Target, a putative endonuclease (the sequence may be one domain of it): MTRINVVPTTELTNKHLMAEYRELPRIFTEVKKKVINGISVNDLTQPEHYKMGQGHVMFFMSRCGWLIHRYVMLHDELIRRGYSLNDEMYTSIVNGVNDIPMEFMDWYEPTDSAMTINRARITDRLNN

Starting binder, a nanobody numbered sequentially along the chain: QVQLVESGGGVVQTGDSLMLSCTVSGHISSRATIGWFRQTPRKQREFVAAIFLSPNIPIYGNSVKGRFTVSRDNAKNMVYLRMNSLKPEDTAVYFCAVALGNSDGLFSAELWDYWGQGTQVTVSS

Folding the sequences together gives this model.
């Protein structure tokens, strides 16, 4: 459902770029729900590495510092490609990250292995 | 073009606090990142903390999370690093840096575009 790419935004098709931009903020919503319910980052059952399928979203829930950076990169690439985007929605999402506790705001640097997994999935979707 | 000047370094004792300042001269994009690295002799520069200028989000390295705070004063073109609960392991030359582009390589010093001269922080036992 929610799918986060880790390859550079310039590698994505228009369809994949727009889909990720629309879907990514759902992770912020899920993290905020966990925070409201008293769940800490230590309570998360996260996979160790970037993966597709089960655990994909859970991997990112502690890495919201990178996710907001990714969101800005997606936004800027869509603007560069000539899209008109909803400024109020963008501003609301960006400001809403301030409600996320620092323990969930980790950085992430995609590895070569993570990019290989992501590129394989992208290729598979383009062939289907 | 862009010049960075650090200040506030010095010698302190374990458990003390210290605040470093970085003055940024010149024009930088609102998408730039301003950050702090530190270096001990014979080691690579280690990422400490950074702040995105827009959307003004701080990011911390694991070794300093919870102890250090990065912040920004737009009116004065200054970025600060408040260092609390200092340990001897924090002893290093601290560098202010600017990254102009949107890069995933926040921890990779070679991807940062401008650097200050550095300021020494020494934490005694």
């Amino acid at each position: 459902m929610t799918r986060i790419n880790v390859v550079p935004t310039t590698e994505l098709t228009n369809k994949h770029l727009m889909a990720e931009y629309r879907e990514l903020p759902r992770i912020f919503t899920e993290v905020k729900k966990k925070v409201i319910n008293g769940i800490s980052v230590n309570d998360l059952t996260q996979p160790e590495h970037y993966k597709m399928g089960q655990g994909h979203v859970m991997f990112f829930m502690s890495r919201c510092g990178w996710l907001i950076h990714r969101y800005v990169m997606l936004h800027d690439e869509l603007i560069r490609r000539g899209y008109s985007l909803n400024d109020e929605m963008y501003t609301s999402i960006v400001n809403g990250v301030n409600d996320i506790p620092m323990e969930f705001m980790d950085w992430y640097e995609p590895t070569d292995s993570a990019m290989t997994i992501n590129r394989a999935r992208i290729t598979d979707r383009l062939n289907n | 073009q862009v010049q960075l000047v650090e200040s506030g370094g010095g010698v302190v004792q374990t458990g003390d606090s210290l605040m470093l300042s970085c003055t940024v001269s010149g024009h930088i994009s609102s998408r730039a990142t301003i950050g702090w690295f530190r270096q001990t002799p014979r080691k690579q520069r280690e990422f400490v903390a950074a702040i995105f200028l827009s959307p003004n989000i701080p990011i911390y390295g694991n070794s300093v999370k919870g102890r250090f705070t990065v912040s920004r004063d737009n009116a004065k073109n200054m970025v600060y690093l408040r260092m609390n609960s200092l340990k001897p392991e924090d002893t290093a030359v601290y560098f202010c840096a600017v990254a102009l582009g949107n890069s995933d390589g926040l921890f990779s010093a070679e991807l940062w575009d401008y650097w200050g001269q550095g300021t020494q922080v020494t934490v005694s036992s």

The structures and the changes in binding described here are all computed by a model; none has been measured.

## Design 1: S103G, F107L, S108F

Predicted binding strength for the S103G, F107L, S108F variant seems far lower than for the starting design, which remains the current lead. All three positions are in CDR3. In the lead, the backbone of S103 hydrogen-bonds to the target's H69, while F107 lies against the target's W107 and E109 and its backbone hydrogen-bonds to E109. After the replacements, G103 only grazes H69 and W107, and L107 keeps W107 but loses E109. F108 does gain contact with E109, and the backbones of N102 and G105 form new hydrogen bonds to H69 and E109. These gains do not appear to compensate. One possible reason is that leucine lacks the aromatic ring that phenylalanine offers to W107, though the three replacements cannot be separated.

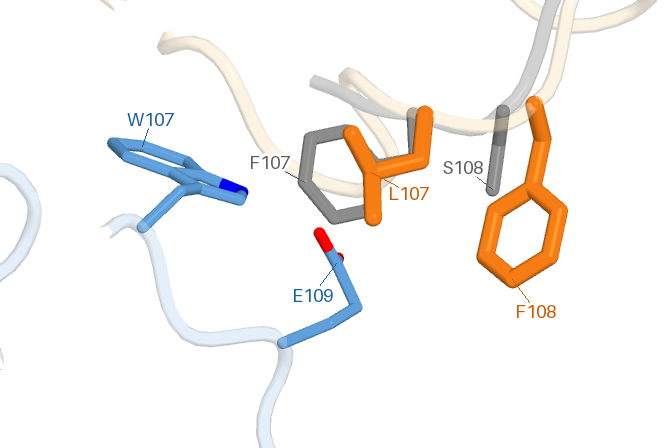
Close-up of F107L and S108F, with the old side chains in gray, the new ones in orange and the target's W107 and E109 in blue. Only one of the repeated predictions is pictured each time, with dashes for its possible hydrogen bonds; some don't hold up in repeat predictions, and the text doesn't count them.

## Design 2: F52L, I57L, F107Y

Predicted binding to the target after F52L, I57L and F107Y: improved, tentatively. All three replacements are carried forward, so the current lead now has L52, L57 and Y107. In CDR2, F52 touches the target's H69 and W107, whereas L52 touches H69 and V72. L57 stays against I68, as I57 did. In CDR3, Y107 keeps the contacts with W107 and E109 but gives up the backbone hydrogen bond to E109. The whole binder also shifts on the target. N62, in the framework, now meets D106 and W107 and its side chain hydrogen-bonds to the backbone of W107, while R31, I59 and Y60 each lose a contact. The new contacts of N62 may contribute to the gain, but no single replacement can be credited.

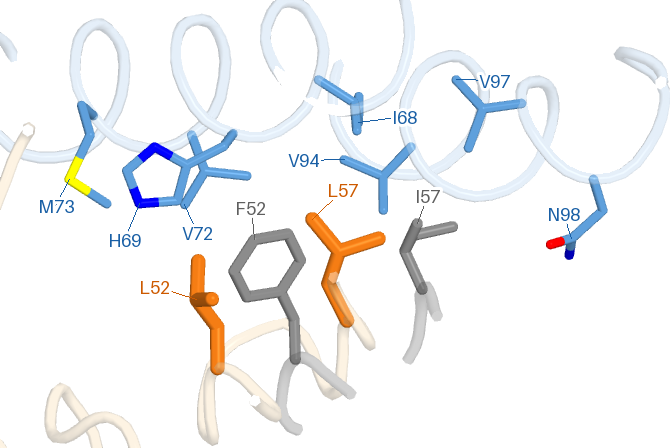
Close-up of F52L and I57L beside the target's I68, H69, V72, M73, V94, V97 and N98.

## Design 3: P55I, L57H, L106H

Consider P55I, L57H and L106H together, which the model expects to worsen binding greatly. The current lead stays as it is. In CDR2, I55 keeps all the contacts P55 has, with the target's V72, Y90 and V94. L57 rests firmly on I68, but H57 only brushes I68, V97, N98 and M105. In CDR3, L106 sits against H69 and W107, and H106 moves away to P110 and M115. N62 and K65 also lose contacts, although D104 gains a hydrogen bond to T9. A plausible reading is that histidine, being more polar than leucine, is a poorer partner for nonpolar I68.

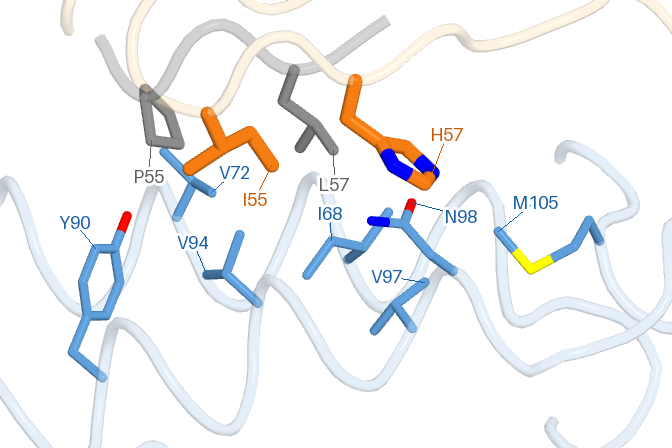
Close-up of P55I and L57H beside the target's I68, V72, Y90, V94, V97, N98 and M105.

## Design 4: P55G, L57F

Predicted binding strength for the P55G, L57F variant seems far lower than for the current lead, which is kept. Both positions are in CDR2. P55 touches the target's V72, Y90 and V94, and L57 touches I68. For the variant, the model does not settle on a reliable placement, so there are no new contacts to compare. Glycine has no side chain with which to replace proline's contacts, and phenylalanine is bulkier than leucine. Either change could matter, but this pair cannot show which one does.

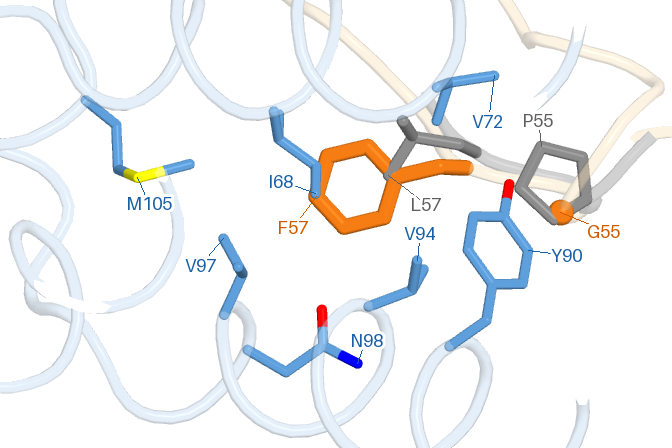
Close-up of L57F and P55G beside the target's I68, V72, Y90, V94, V97, N98 and M105.

## Design 5: N102L, L111E

Predicted binding to the target after N102L and L111E: unchanged, tentatively. The current lead is kept. Both residues are in CDR3, but only position 102 meets the target. N102 touches the target's M73 and D76; L102 keeps both and adds V72. Position 111 has no steady contact with the target as either leucine or glutamate. Elsewhere, the side chain of D104 loses its hydrogen bond to the backbone of T9. The extra nonpolar contact and the lost hydrogen bond may roughly offset each other.

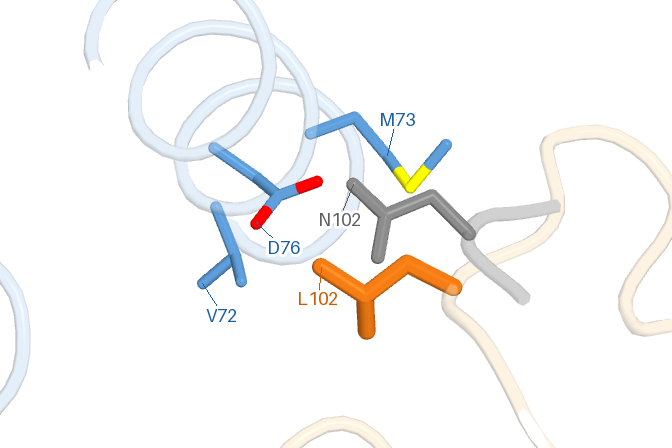
Close-up of N102L beside the target's V72, M73 and D76.

## Design 6: L52F, Y107S

Consider L52F with Y107S, which is predicted to worsen binding by a wide margin. The current lead is unchanged. In CDR2, F52 keeps L52's contacts with the target's H69 and V72 and adds M73. In CDR3, Y107 lies against W107 and E109, while S107 only hydrogen-bonds to them. D104 also loses its hydrogen bond to the backbone of T9. Since position 52 loses no contact, the small, nonaromatic serine is the more visible weakness, but the pairing leaves this unproven.

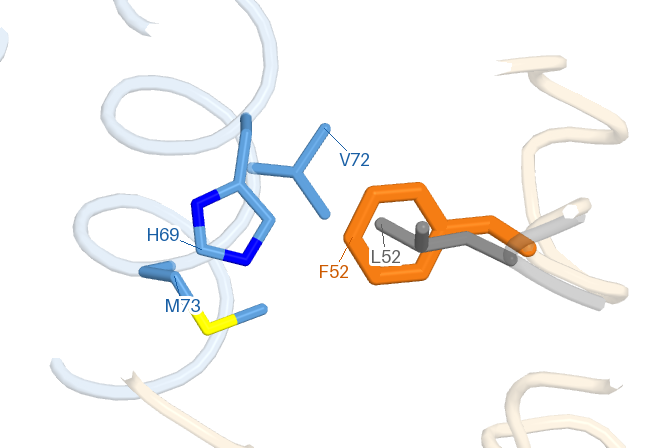
Close-up of L52F beside the target's H69, V72 and M73.

## Design 7: G105I

Predicted binding strength for the G105I variant seems level with that of the current lead, which stays in place. G105, in CDR3, makes only slight contact with the target's E109. I105 swaps that for equally slight contact with P8 and M115. The larger difference is at D104, whose side chain now hydrogen-bonds to T9 itself and also touches T9 and M73. These added contacts bring no predicted gain, and the contacts do not explain why.

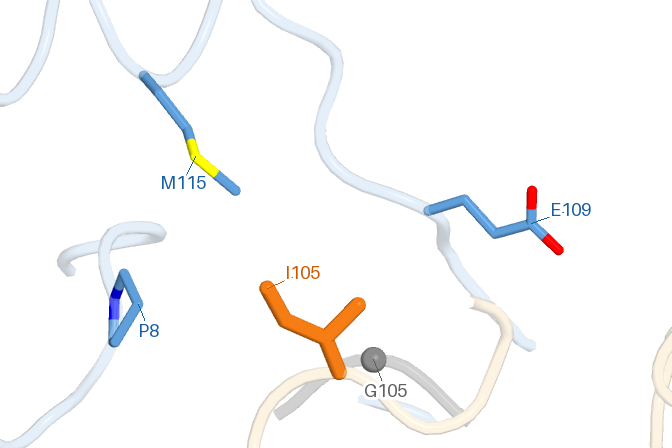
Close-up of G105I beside the target's P8, E109 and M115.

## Design 8: L52F, G105L, S108P

Predicted binding to the target after L52F, G105L and S108P: reduced sharply, tentatively. The lead keeps its own residues at all three positions. In CDR2, F52 holds on to the target's H69 but loses V72. In CDR3, L105 reaches E109, P110 and M115, where G105 barely meets E109, and position 108 has only a faint contact with E109 before and after. D104 gains a salt bridge with R70, and the backbones of L106 and Y107 gain hydrogen bonds to E109. Against this, N62 loses W107, K65 loses M105 and N102 loses D76. The lost contacts may outweigh the gains, but the contacts do not settle which replacement is responsible.

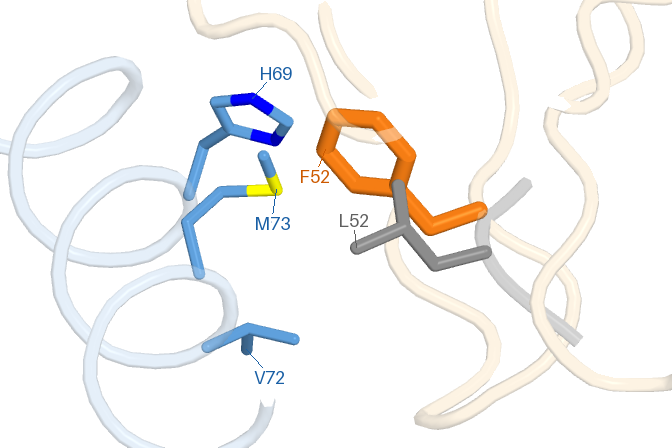
Close-up of L52F beside the target's H69, V72 and M73.

## Design 9: L57W, D104F, Y107S

Consider L57W, D104F and Y107S, a set that the model expects to worsen binding. The current lead remains. In CDR2, W57 keeps the target's I68 and adds V94, V97 and N98. In CDR3, the side chain of D104 hydrogen-bonds to the backbone of T9; F104 instead lies against V7, P8 and M115. S107 hydrogen-bonds to W107 and E109 but touches only E109 closely, and N102 loses M73 and D76. Here more nonpolar contact does not go with better predicted binding. A likely factor is the loss of aspartate's charge and hydrogen bonding, though tyrosine's ring is lost as well.

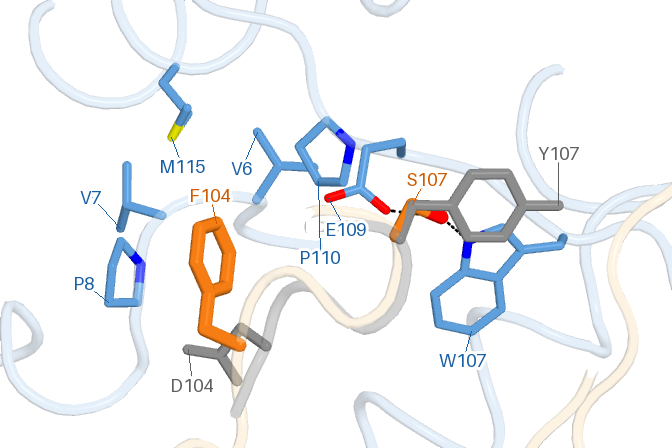
Close-up of D104F and Y107S beside the target's V6, V7, P8, W107, E109, P110 and M115.

## Design 10: G105L

Predicted binding strength for the G105L variant seems higher than for the current lead, so L105 is carried forward. This replacement stands alone, so the change belongs to it. G105 makes slight contact with the target's E109, and L105 makes slight contact with P8 and M115. D104 now hydrogen-bonds to T9 itself and touches T9 and M73. N102 loses M73 and D76, and Y107 loses W107. Isoleucine at this position gives the same direct contacts and the same gains at D104 without a predicted improvement, so the contacts do not explain leucine's advantage.

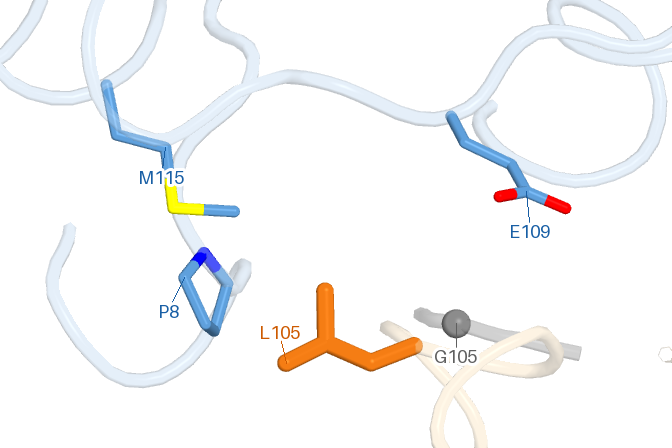
Close-up of G105L beside the target's P8, E109 and M115.

## Design 11: D104L, L105V, Y107E

Predicted binding to the target after D104L, L105V and Y107E: reduced heavily, tentatively. The current lead stands. In it, D104 touches the target's P8, T9 and M73 and hydrogen-bonds to both the side chain and the backbone of T9. L105 lightly meets P8 and M115, while Y107 touches E109 and P110 and hydrogen-bonds to the backbone of P110. The model finds no dependable placement for the variant. One plausible contributor is charge: E107 would put a negative side chain near the target's negative E109. D104L also removes a polar, charged group, so the blame cannot be assigned.

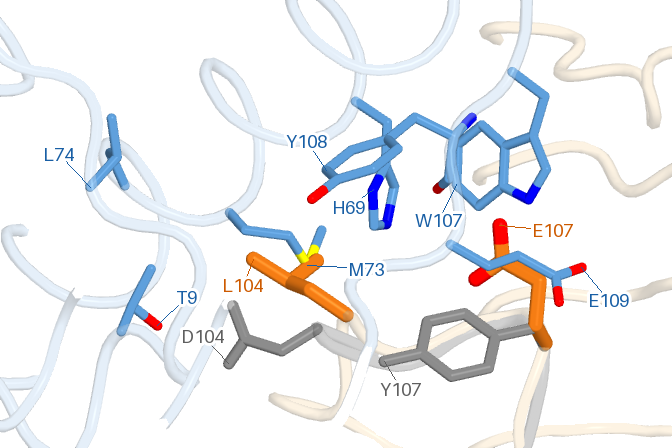
D104L and Y107E, with the variant laid onto the earlier design's pose, beside the target's T9, H69, M73, L74, W107, Y108 and E109.

## Design 12: G101E, S108R

Consider G101E with S108R, which is predicted to improve binding. Both replacements are carried forward, giving the current lead E101 and R108. Both positions are in CDR3, and neither has a steady contact with the target before or after the change. The visible differences are at their neighbors: N102 again touches the target's M73 and hydrogen-bonds to D76, and Y107 regains W107. The benefit may therefore be indirect, but the contacts do not establish how it arises or which replacement matters.

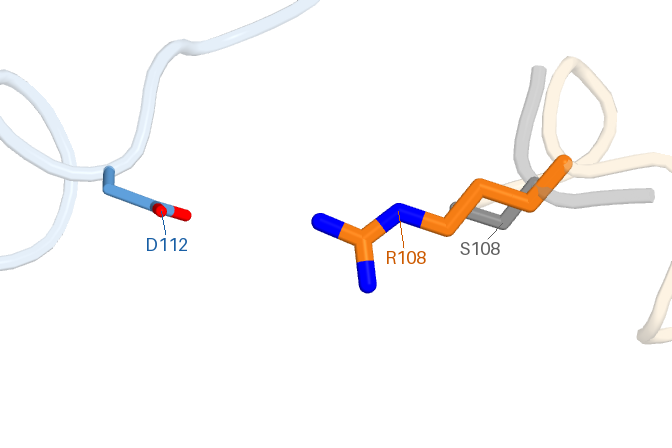
Close-up of S108R beside the target's D112.

## Design 13: S54N, N102K, L106K

Predicted binding strength for the S54N, N102K, L106K variant seems lower than for the current lead, which is retained. In CDR2, S54 only skims the target's V72 and D76, and N54 has no steady contact. In CDR3, K102 touches V72, M73 and D76 and forms a salt bridge with D76, replacing N102's hydrogen bond there. L106 lies against H69 and W107; K106 keeps H69, adding a hydrogen bond, but loses W107. Even a well-matched charge pair does not rescue this set. Replacing nonpolar leucine with charged lysine beside W107 is a plausible cost.

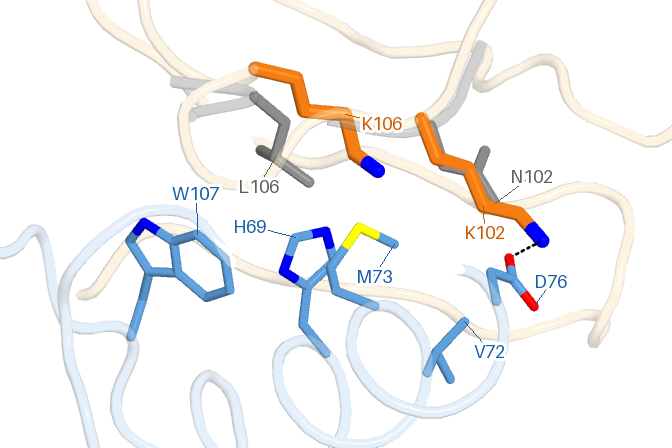
Close-up of N102K and L106K beside the target's H69, V72, M73, D76 and W107.

## Design 14: D104N

Predicted binding to the target after D104N: reduced, tentatively. The current lead keeps D104. This is a single replacement in CDR3, and a close one in size. D104 touches the target's P8, T9 and M73, hydrogen-bonds to the side chain and backbone of T9, and forms a salt bridge with R70. N104 keeps both hydrogen bonds and the contacts with P8 and M73, but loses the salt bridge and the contact with T9. Asparagine is neutral, so the likely cost is the lost attraction between aspartate's negative charge and the positive R70.

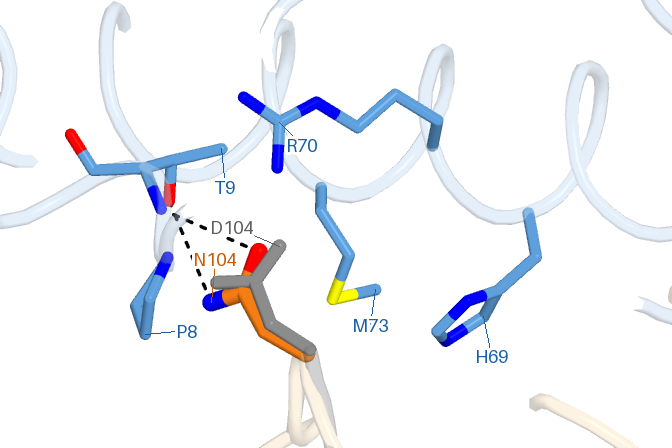
Close-up of D104N beside the target's P8, T9, H69, R70 and M73.

## Design 15: L52S, Y107I

Consider L52S with Y107I, which the model expects to worsen binding greatly. The current lead is kept. In CDR2, L52 touches the target's H69 and V72, while S52 has no steady contact. In CDR3, I107 keeps W107 and E109 and gains a backbone hydrogen bond to E109, but loses P110. L105 and L106 also gain contacts around E109 and M115. Meanwhile F47 loses W107, P55 loses V94 and N102 loses its hydrogen bond to D76. Serine is probably too small and polar to replace leucine against V72, though the loss of tyrosine's ring may also count.

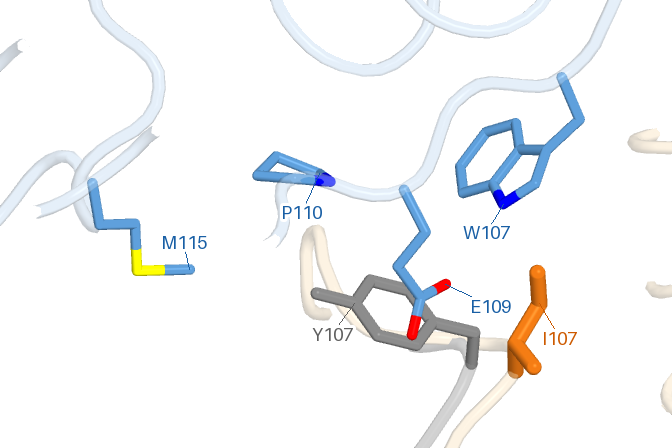
Close-up of Y107I beside the target's W107, E109, P110 and M115.

## Design 16: S103L, L106I, Y107R

Predicted binding strength for the S103L, L106I, Y107R variant seems lower than for the current lead, which stays as it was. All three positions are in CDR3. The backbone hydrogen bond from position 103 to the target's H69 survives the change to leucine. I106 keeps W107 but loses H69, and R107 keeps W107 and E109 but loses P110. F47 also loses W107, and D104 loses its contact with T9. Arginine's positive charge could suit E109, yet it brings no net predicted benefit here. The lost nonpolar and aromatic contacts may explain this, without showing which replacement matters most.

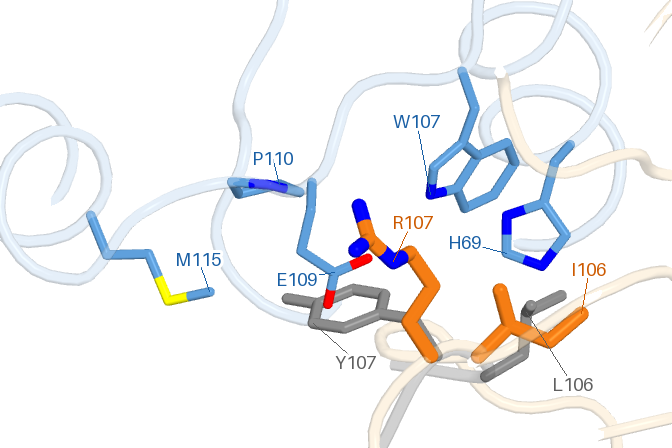
Close-up of Y107R and L106I beside the target's H69, W107, E109, P110 and M115.

## Design 17: L52G, I59P

Predicted binding to the target after L52G and I59P: reduced by a wide margin, tentatively. The current lead is unchanged. Both positions are in CDR2, where L52 touches the target's H69 and V72 and I59 touches H69 and W107. The model gives no trustworthy placement for the variant, so its contacts cannot be read. Glycine removes leucine's nonpolar side chain, and proline restricts the backbone; either could be harmful.

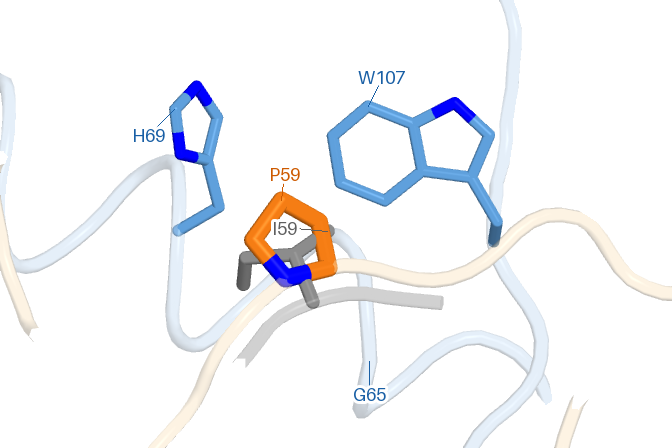
Close-up of I59P beside the target's G65, H69 and W107.

## Design 18: S54N

Consider S54N alone, which is predicted to leave binding about where it was. The current lead keeps S54. This CDR2 residue only grazes the target's V72 and D76, and N54 grazes V72 alone. With so little contact at stake, a small effect is unsurprising. It also suggests that S54N is not the main problem when it is combined with N102K and L106K.

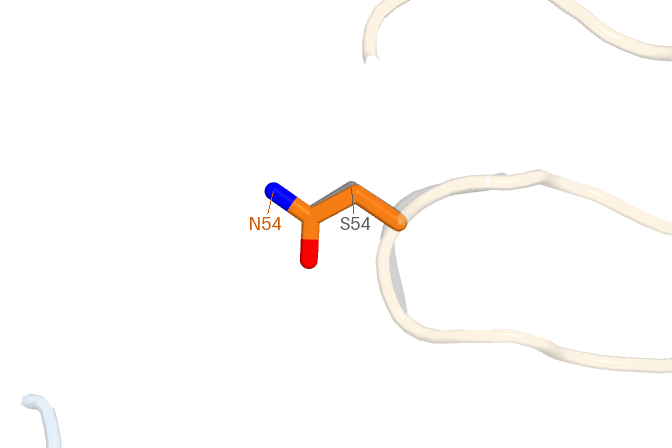
Close-up of S54N, with no target residue near enough to be drawn.

## The best design

The best design is the lead carrying F52L, I57L, G101E, G105L, F107Y and S108R, and its predicted binding is far stronger than that of the starting nanobody.

Final binder: QVQLVESGGGVVQTGDSLMLSCTVSGHISSRATIGWFRQTPRKQREFVAAILLSPNLPIYGNSVKGRFTVSRDNAKNMVYLRMNSLKPEDTAVYFCAVALENSDLLYRAELWDYWGQGTQVTVSS

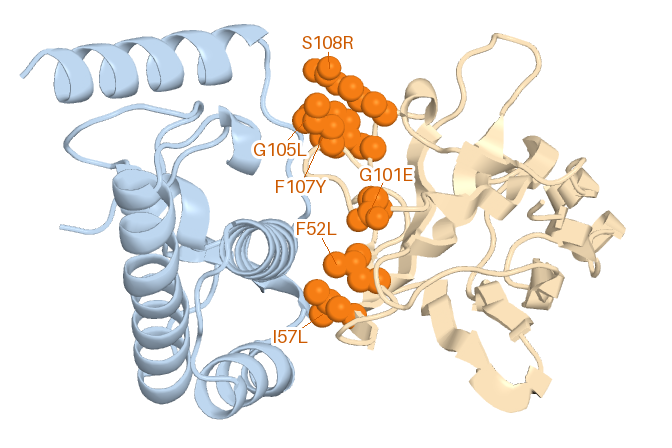
The whole final complex, with the target in pale blue, the binder in pale orange and the side chains that differ from the start as orange spheres.

## What this target wants from a binder

The predictions favor a nonpolar CDR2 surface. L52 meets the target's H69 and V72, P55 meets V72 and V94, L57 meets I68, and I59 meets H69 and W107. Leucine at 52 and 57 arrives in an improved set, while every other side chain tried there later belongs to a weaker one. Glycine, polar or bulkier aromatic replacements are therefore best avoided, with the caution that none was tested alone. Beside this patch, N62 and K65 hold W107, M102, M105 and D106; they were never varied.

In CDR3, the clearest preference is for aspartate at 104, near T9 and R70, because even asparagine alone is predicted to weaken binding. Leucine at 105 is also favored on its own evidence, while isoleucine is neutral. Position 106 seems to want leucine against H69 and W107, and position 107 an aromatic side chain, with tyrosine in the best design. Replacements at both fail only in combinations, so these preferences are less certain. The backbone of S103 supplies a hydrogen bond to H69, and N102 serves M73 and D76, although leucine at 102 appears tolerable.

E101 and R108 are worth keeping as a pair, with their separate roles unresolved. S54 offers little to gain from asparagine. Overall, the predictions favor preserving the nonpolar contacts and the charge of D104, and they warn that adding contacts does not by itself improve binding.